Engineer: How does a nanobody cover a site where aromatic rings and a methionine lie among asparagines and backbone groups that need polar partners? The target is an Activator of Hsp90 ATPase homologue 1/2-like C-terminal domain-containing protein from Sordariomycetes.

Target sequence: MNLDQQLTAVSRTVERTTLESGDEGRIITISQTFDIDAPTLWETCTKPDKIKQFFSPVSGNLSVNGRFQVENNASGIIEKCVPPSNFRMSWEFGGSTSWVEVCIRKVSETQSRLELSHTAPVDKHWEEYGAGAGGVGWEMSFAGLAYHLKGVKVRPEWFGQDETKTYLAKCSEAWGGAAVLGGEDPEVVKERVERTTGFYVPG

Starting nanobody: QVQLVESGGGLVQPGRSLRLSCAASGYPIGGGWTAWYRQAPGKQRELVASILGPLYIDYADSVKGRFTISRDNGKNTVYLQMNSLKPEDTAVYYCNVGNKKYWGQGTQVTVSS

Here is the predicted structure of the unmutated complex.
């Protein structure tokens, strides 16, 4: 699979919002069409045994109002689940709470579209790293899913290769572009992109 | 200002366990790339374990199955659980973030009977 093709297969948006608390927030949305029928994509994204093959081990209670844990990552509460198309959860990470909503829709008998929206407060972390802080992380998950669906096992040594480092840097730049289109100041976004690239690109 | 502080090293007998911690300030550990390296006397610093996002964890062949890297983002800390320690694991262990840009001072691990 070509990483340039993966980069162009993803759609990215950044929107302003007001959280229920009244605080300023942002919504980042990442979406991609995969060569898999919608029911199978739903199972791939909701069954722990399948999630760990492209994302991370997930434990805990995955029913509505249950508490989940993503290994080495976030925890939270499953707030809503409408099989086979939609679930929403809190995303408790680094002492902060944000929200993730996943939607799956049928494109054809053999294709479906995965859309993930992540709503977060504009806090110190956002001010330093911007949309790419979460966005590049989700890019790696979407790429992991894309490889998994093609029967390719992603190997950790690939992240030391120049092609992959370039891909992650381009993901960071793409989220900067989405942020500017969403109304963020281009000069501020440029600094955030540089910091986010340094955060994700392995040595 | 970025600071990384390793702790948890010490002198242990072969077969025992240690857990190393790397607490970061001024740098969010998050889902970024973080690694543990080690350097034995007279040898070059070598990668022991790395973690990038939730998906990509890698280990040196010499420690695979015995060592586990993990992190706690609430405490902004990365861990290295070292089980079944062997004398050849004796080294100074360093944590690293920012693509080899930021290093801790190191913590000594000595495995000796």

Analyst: Every structure and binding outcome here is a computed prediction, not a measurement. Numbering is sequential along each chain, with no antibody scheme.

Initially, the binder's CDR1 loop rests Tyr27 against target Phe199, while its Trp33 shares a backbone hydrogen bond with that residue. In CDR2, Leu52 and Tyr56 cover a hydrophobic patch around target Met140 and Phe159. In CDR3, Asn99 hydrogen-bonds to the backbone of target Gly203. This is our first template, the design each step must beat.

Engineer: What do P28I in CDR1 and G98H in CDR3 do?

Analyst: Computed binding goes up, and both enter the template. Binder Gly98 only grazes target Gly198, whereas histidine lies against Tyr129, Arg195, Gly198 and Phe199. Binder Ile28 keeps proline's contact with target His125 but loses Tyr129. Elsewhere, hydrogen bonds appear to the backbones of target Asn72 and Gly198. Histidine plausibly fills vacant space, though this step cannot separate the two replacements.

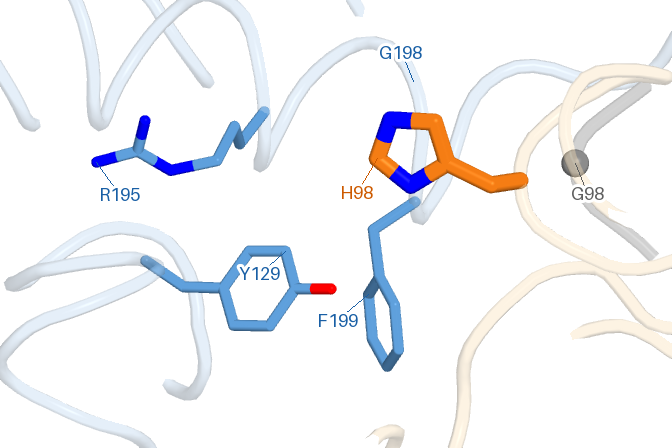
G98H beside target Tyr129, Arg195, Gly198 and Phe199, with the old side chain gray, the new one orange and target residues blue. Throughout, dashed lines are the polar contacts of just the one model drawn; a bond that most other predictions lack is treated as absent in the text.

Engineer: And P54F in CDR2?

Analyst: It scores about level, so the template stays. Phenylalanine retains proline's contacts with target Phe55 and Ser56 and also reaches target Asn73, without evident benefit.

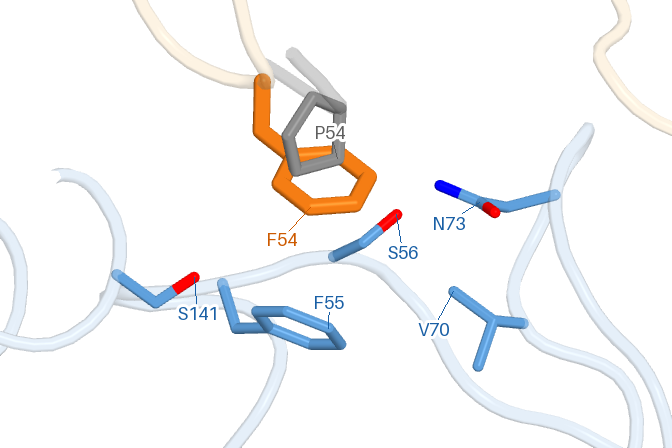
P54F among target Phe55, Ser56, Val70 and Asn73.

Engineer: How does G31N in CDR1 fare?

Analyst: Computed binding is essentially unchanged, and the replacement is set aside. Like glycine, asparagine merely skims target Phe93, Phe199 and Tyr200, now brushing target Asn73 too. Binder Arg71 loses a hydrogen bond to the backbone of target Asn72.

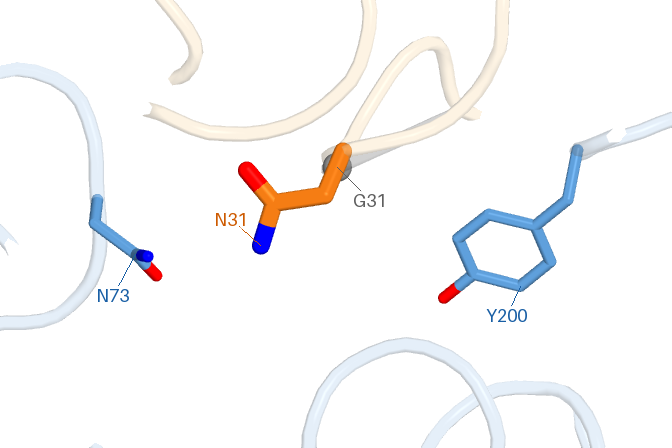
G31N near target Asn73 and Tyr200.

Engineer: What about N99W in CDR3?

Analyst: It scores far below the template. Binder Asn99 hydrogen-bonds to the target backbone at Gly198 and Gly203, while the tryptophan variant cannot be placed reliably. A bulky ring may be a poor fit for this polar edge.

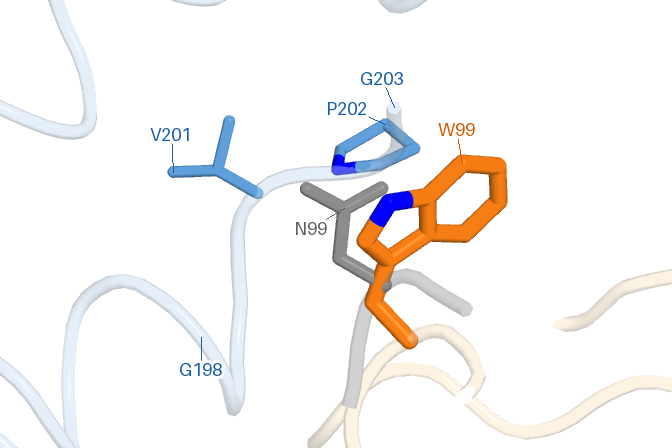
N99W beside target Gly198, Val201, Pro202 and Gly203.

Engineer: Suppose G31N and P54F come together with D58T in CDR2?

Analyst: That combination scores above the template and replaces it. Binder Asn31 now hydrogen-bonds to target Asn73, and binder Phe54 extends from target Phe55 and Ser56 to Val70 and Asn73. Binder Thr58 has less contact with target Pro156 than aspartate does, and framework Arg71 and Asn73 lose hydrogen bonds to the backbone of target Asn72. Since G31N and P54F are each neutral alone, the gain could reflect cooperation, D58T, or both.

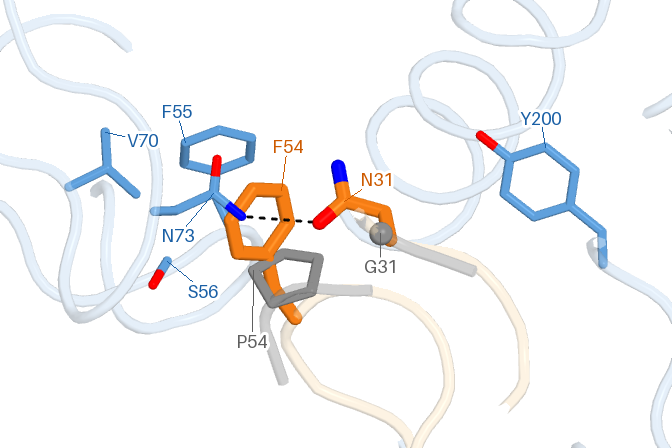
P54F and G31N with target Phe55, Ser56, Val70, Asn73 and Tyr200.

Engineer: What follows from G32V in CDR1 with L52F and Y56F in CDR2?

Analyst: Computed binding goes down sharply, with no trustworthy pose. In the template, Gly32 lies lightly against target Phe199 and Tyr200, Leu52 sits in the hydrophobic patch, and Tyr56 hydrogen-bonds to the backbone of target Met140. Either added bulk or the missing hydroxyl could be responsible.

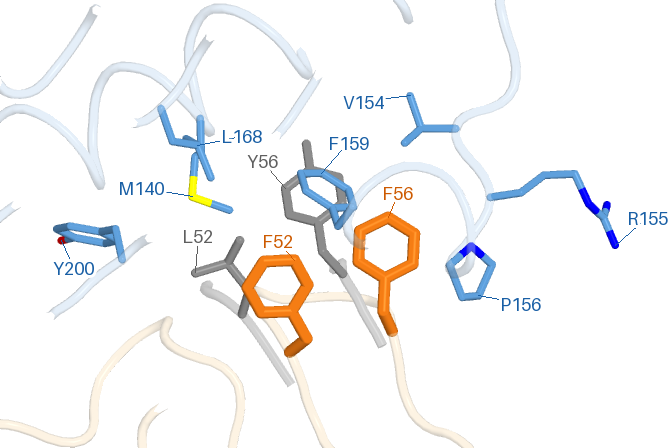
Y56F and L52F near target Met140, Val154, Phe159 and Tyr200.

Engineer: And L52I alone?

Analyst: It scores below the template. Isoleucine keeps target Met140, Phe159 and Tyr200 but loses leucine's contact with Pro202. The two side chains are equal in size and branch differently, so shape seems to matter here.

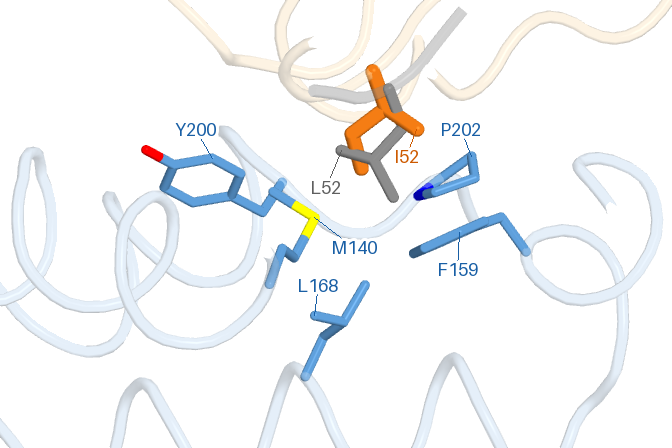
L52I among target Met140, Phe159, Tyr200 and Pro202.

Engineer: How about G32I, L52F and Y56N?

Analyst: This variant scores far below the template, and its position on the target is uncertain. It enlarges binder Gly32 and Leu52 while removing the ring that covers target Met140, Val154 and Phe159. Crowding and lost hydrophobic contact are both plausible causes.

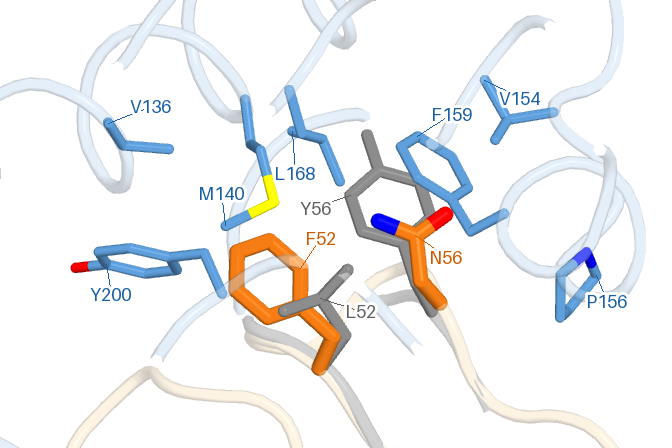
L52F and Y56N laid onto the earlier design's pose, near target Met140, Val154, Phe159 and Tyr200.

Engineer: What happens with N31W and W33V in CDR1, plus F54N?

Analyst: Computed binding goes down steeply, and no dependable complex emerges. The step removes the binder side chain bonded to target Asn73, shrinks the one against target Pro202, and puts an amide in place of the ring beside target Phe55 and Val70. Any of these could contribute.

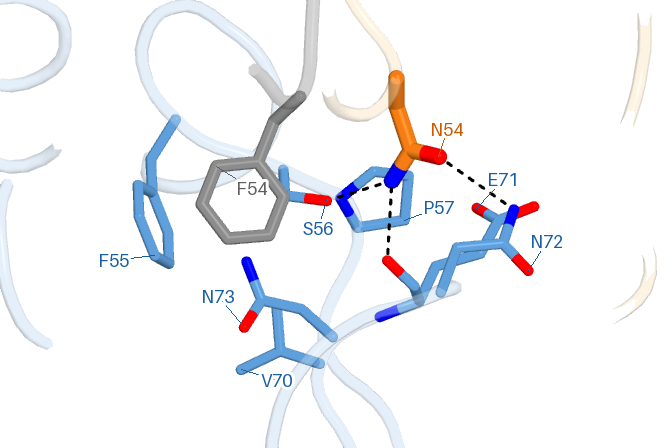
F54N beside target Phe55, Ser56, Val70 and Asn73.

Engineer: What does H98Q do?

Analyst: It scores below the template. Glutamine gains a hydrogen bond to the backbone of target Arg195 and stays against Gly198, but gives up histidine's packing with Tyr129, Arg195 and Phe199. The flat ring's broad contact appears to be worth more than the new bond.

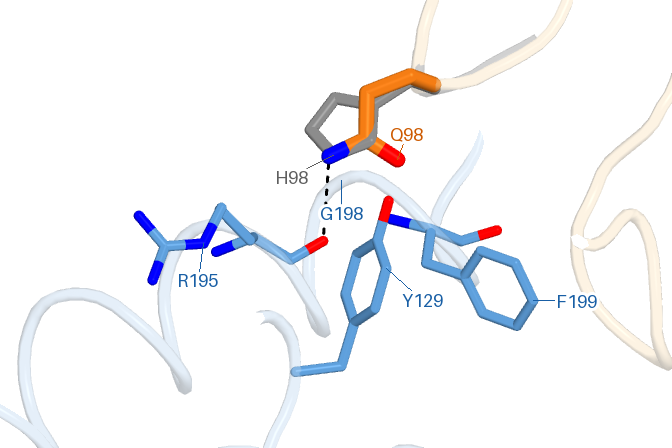
H98Q with target Tyr129, Arg195, Gly198 and Phe199.

Engineer: And one replacement in each loop, Y27W, L55M and K100H?

Analyst: Computed binding goes down by a large margin. Yet binder position 27 still meets target Phe199, position 100 still meets target Gly203, and position 55 just shifts from target Phe54 to Phe55. The contacts don't explain the loss.

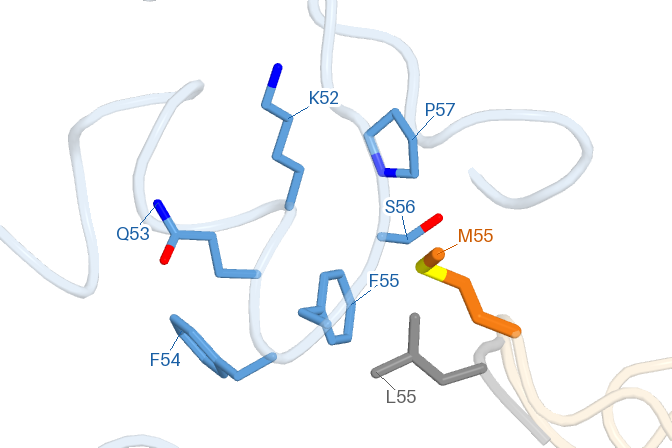
L55M near target Gln53, Phe54, Phe55 and Ser56.

Engineer: How does Y27D with N99I compare?

Analyst: It scores far below the template and lacks a credible pose. Aspartate puts a charge where binder Tyr27 meets target Phe199, and isoleucine puts a branched hydrocarbon where binder Asn99 pairs with the backbone of target Gly198. Either may be a mismatch.

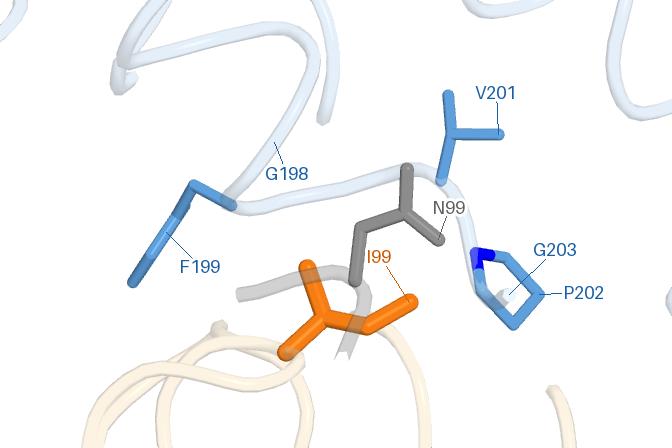
N99I beside target Gly198, Phe199, Pro202 and Gly203.

Engineer: What about G32N by itself?

Analyst: Computed binding goes down heavily, leaving no reliable arrangement. Binder Gly32 hardly contacts target Phe199 and Tyr200, so its value may lie in leaving room or allowing a particular loop shape. That could also account for the losses in the steps containing G32V and G32I.

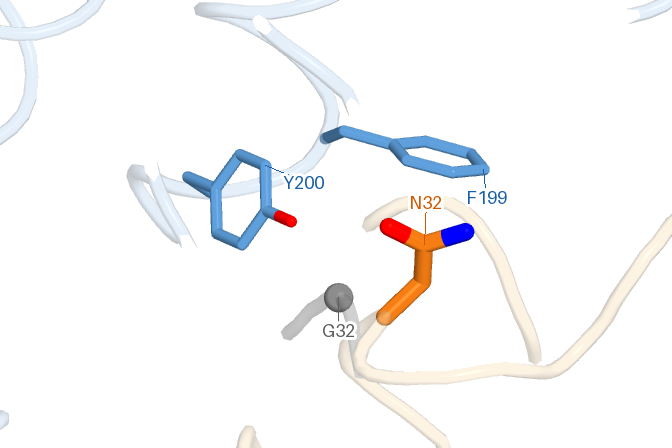
G32N next to target Phe199 and Tyr200.

Engineer: Now I29L in CDR1 and I57T in CDR2?

Analyst: The pair scores above the template and is carried forward. Before and after, binder position 29 only brushes target Phe199, and position 57 target Pro156. Binder Tyr56 even loses its packing against target Met140, as does binder Asn99 against target Gly198. These contacts leave the gain unexplained.

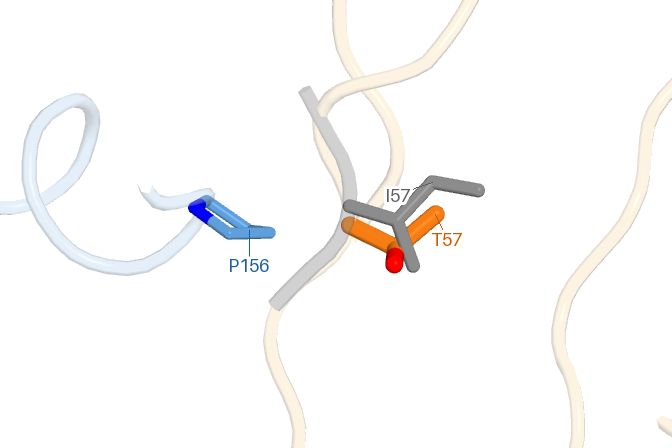
I57T beside target Pro156.

Engineer: What if N31G, F54P and H98G restore those starting residues?

Analyst: Computed binding goes down. The binder loses Asn31's bond to target Asn73, its contact with target Val70, and most of the surface His98 covers. Around target Asn72, binder Ile51 and Arg71 regain contacts while binder Asn73 loses a backbone bond. The result supports keeping the template's three residues as a group.

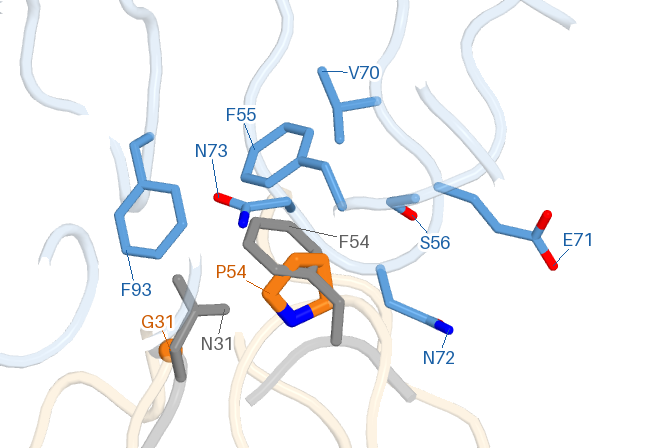
F54P and N31G near target Phe55, Val70, Asn72 and Asn73.

Engineer: And L55G in CDR2?

Analyst: Computed binding goes up, so glycine joins the template. Binder Leu55 rests against target Phe55, whereas glycine has no persistent target contact. Contacts alone don't account for this, but glycine may let the loop turn more comfortably beside binder Phe54.

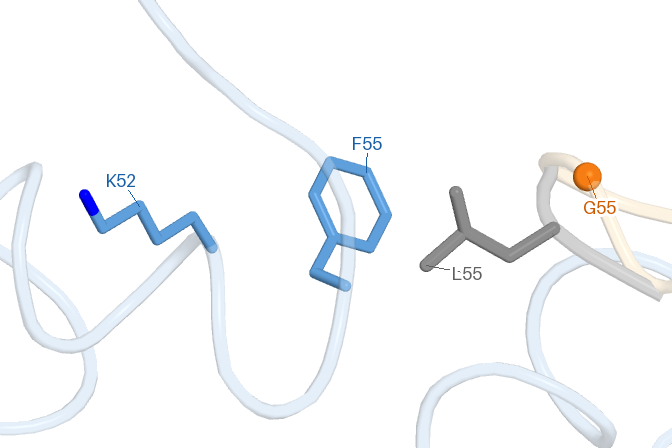
L55G with target Lys52 and Phe55.

Engineer: What do G30L and G32L in CDR1 give?

Analyst: Together they score far below the template, with no convincing placement. Both binder glycines skirt target Phe199, with Gly30 also near target Phe93 and Gly32 near target Tyr200. Leucines may crowd or distort the loop. Since replacing Gly32 alone can cause a large loss, the tolerance of position 30 remains unknown.

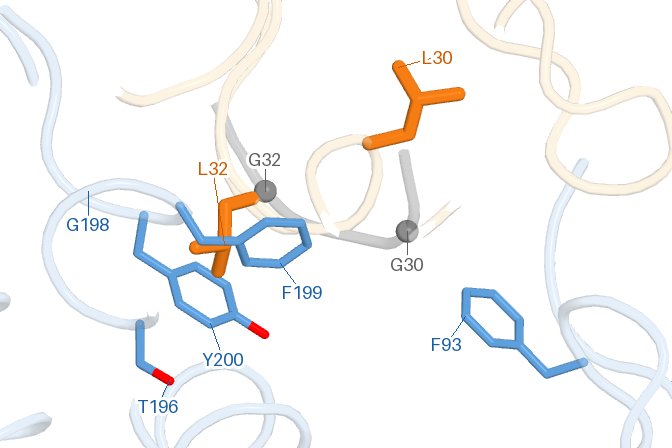
G32L and G30L laid onto the earlier design's pose, near target Phe93, Phe199 and Tyr200.

Engineer: Which design comes out best overall?

Analyst: The template carrying P28I, I29L, G31N, P54F, L55G, I57T, D58T and G98H. It scores far above the start, and its interface is predicted with confidence.

Final sequence: QVQLVESGGGLVQPGRSLRLSCAASGYILGNGWTAWYRQAPGKQRELVASILGFGYTTYADSVKGRFTISRDNGKNTVYLQMNSLKPEDTAVYYCNVHNKKYWGQGTQVTVSS

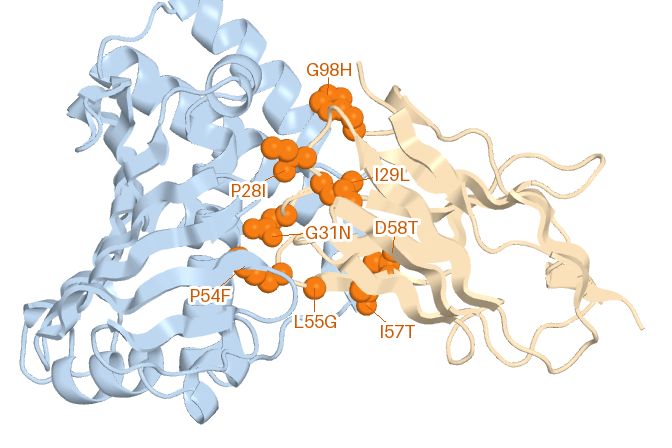
The whole final complex, with the target pale blue, the binder pale orange and side chains that differ from the start as orange spheres.

Engineer: So what does this target want from a binder?

Analyst: The predictions favor closely fitted hydrophobic groups. Binder Leu52 covers target Met140, Phe159, Tyr200 and Pro202, flanked by the binder's Trp33 and Tyr56. Binder Tyr27 and Ile28 meet target Phe199 and His125 respectively, and histidine at binder position 98 lies against target Arg195, Gly198 and Phe199. Binder Phe54 and Asn31, favored in combination with Thr58, supply a ring and a hydrogen bond around target Asn73. Binder Trp33, Asn73 and Asn99 hydrogen-bond to the target backbone at Phe199, Asn72 and Gly203 respectively.

The predictions also favor glycine at binder positions 32 and 55, despite their sparse contacts. They argue against a side chain at 32, isoleucine at 52, trading the ring at 98 for glutamine, and hydrophobic bulk in place of the small, polar Asn99.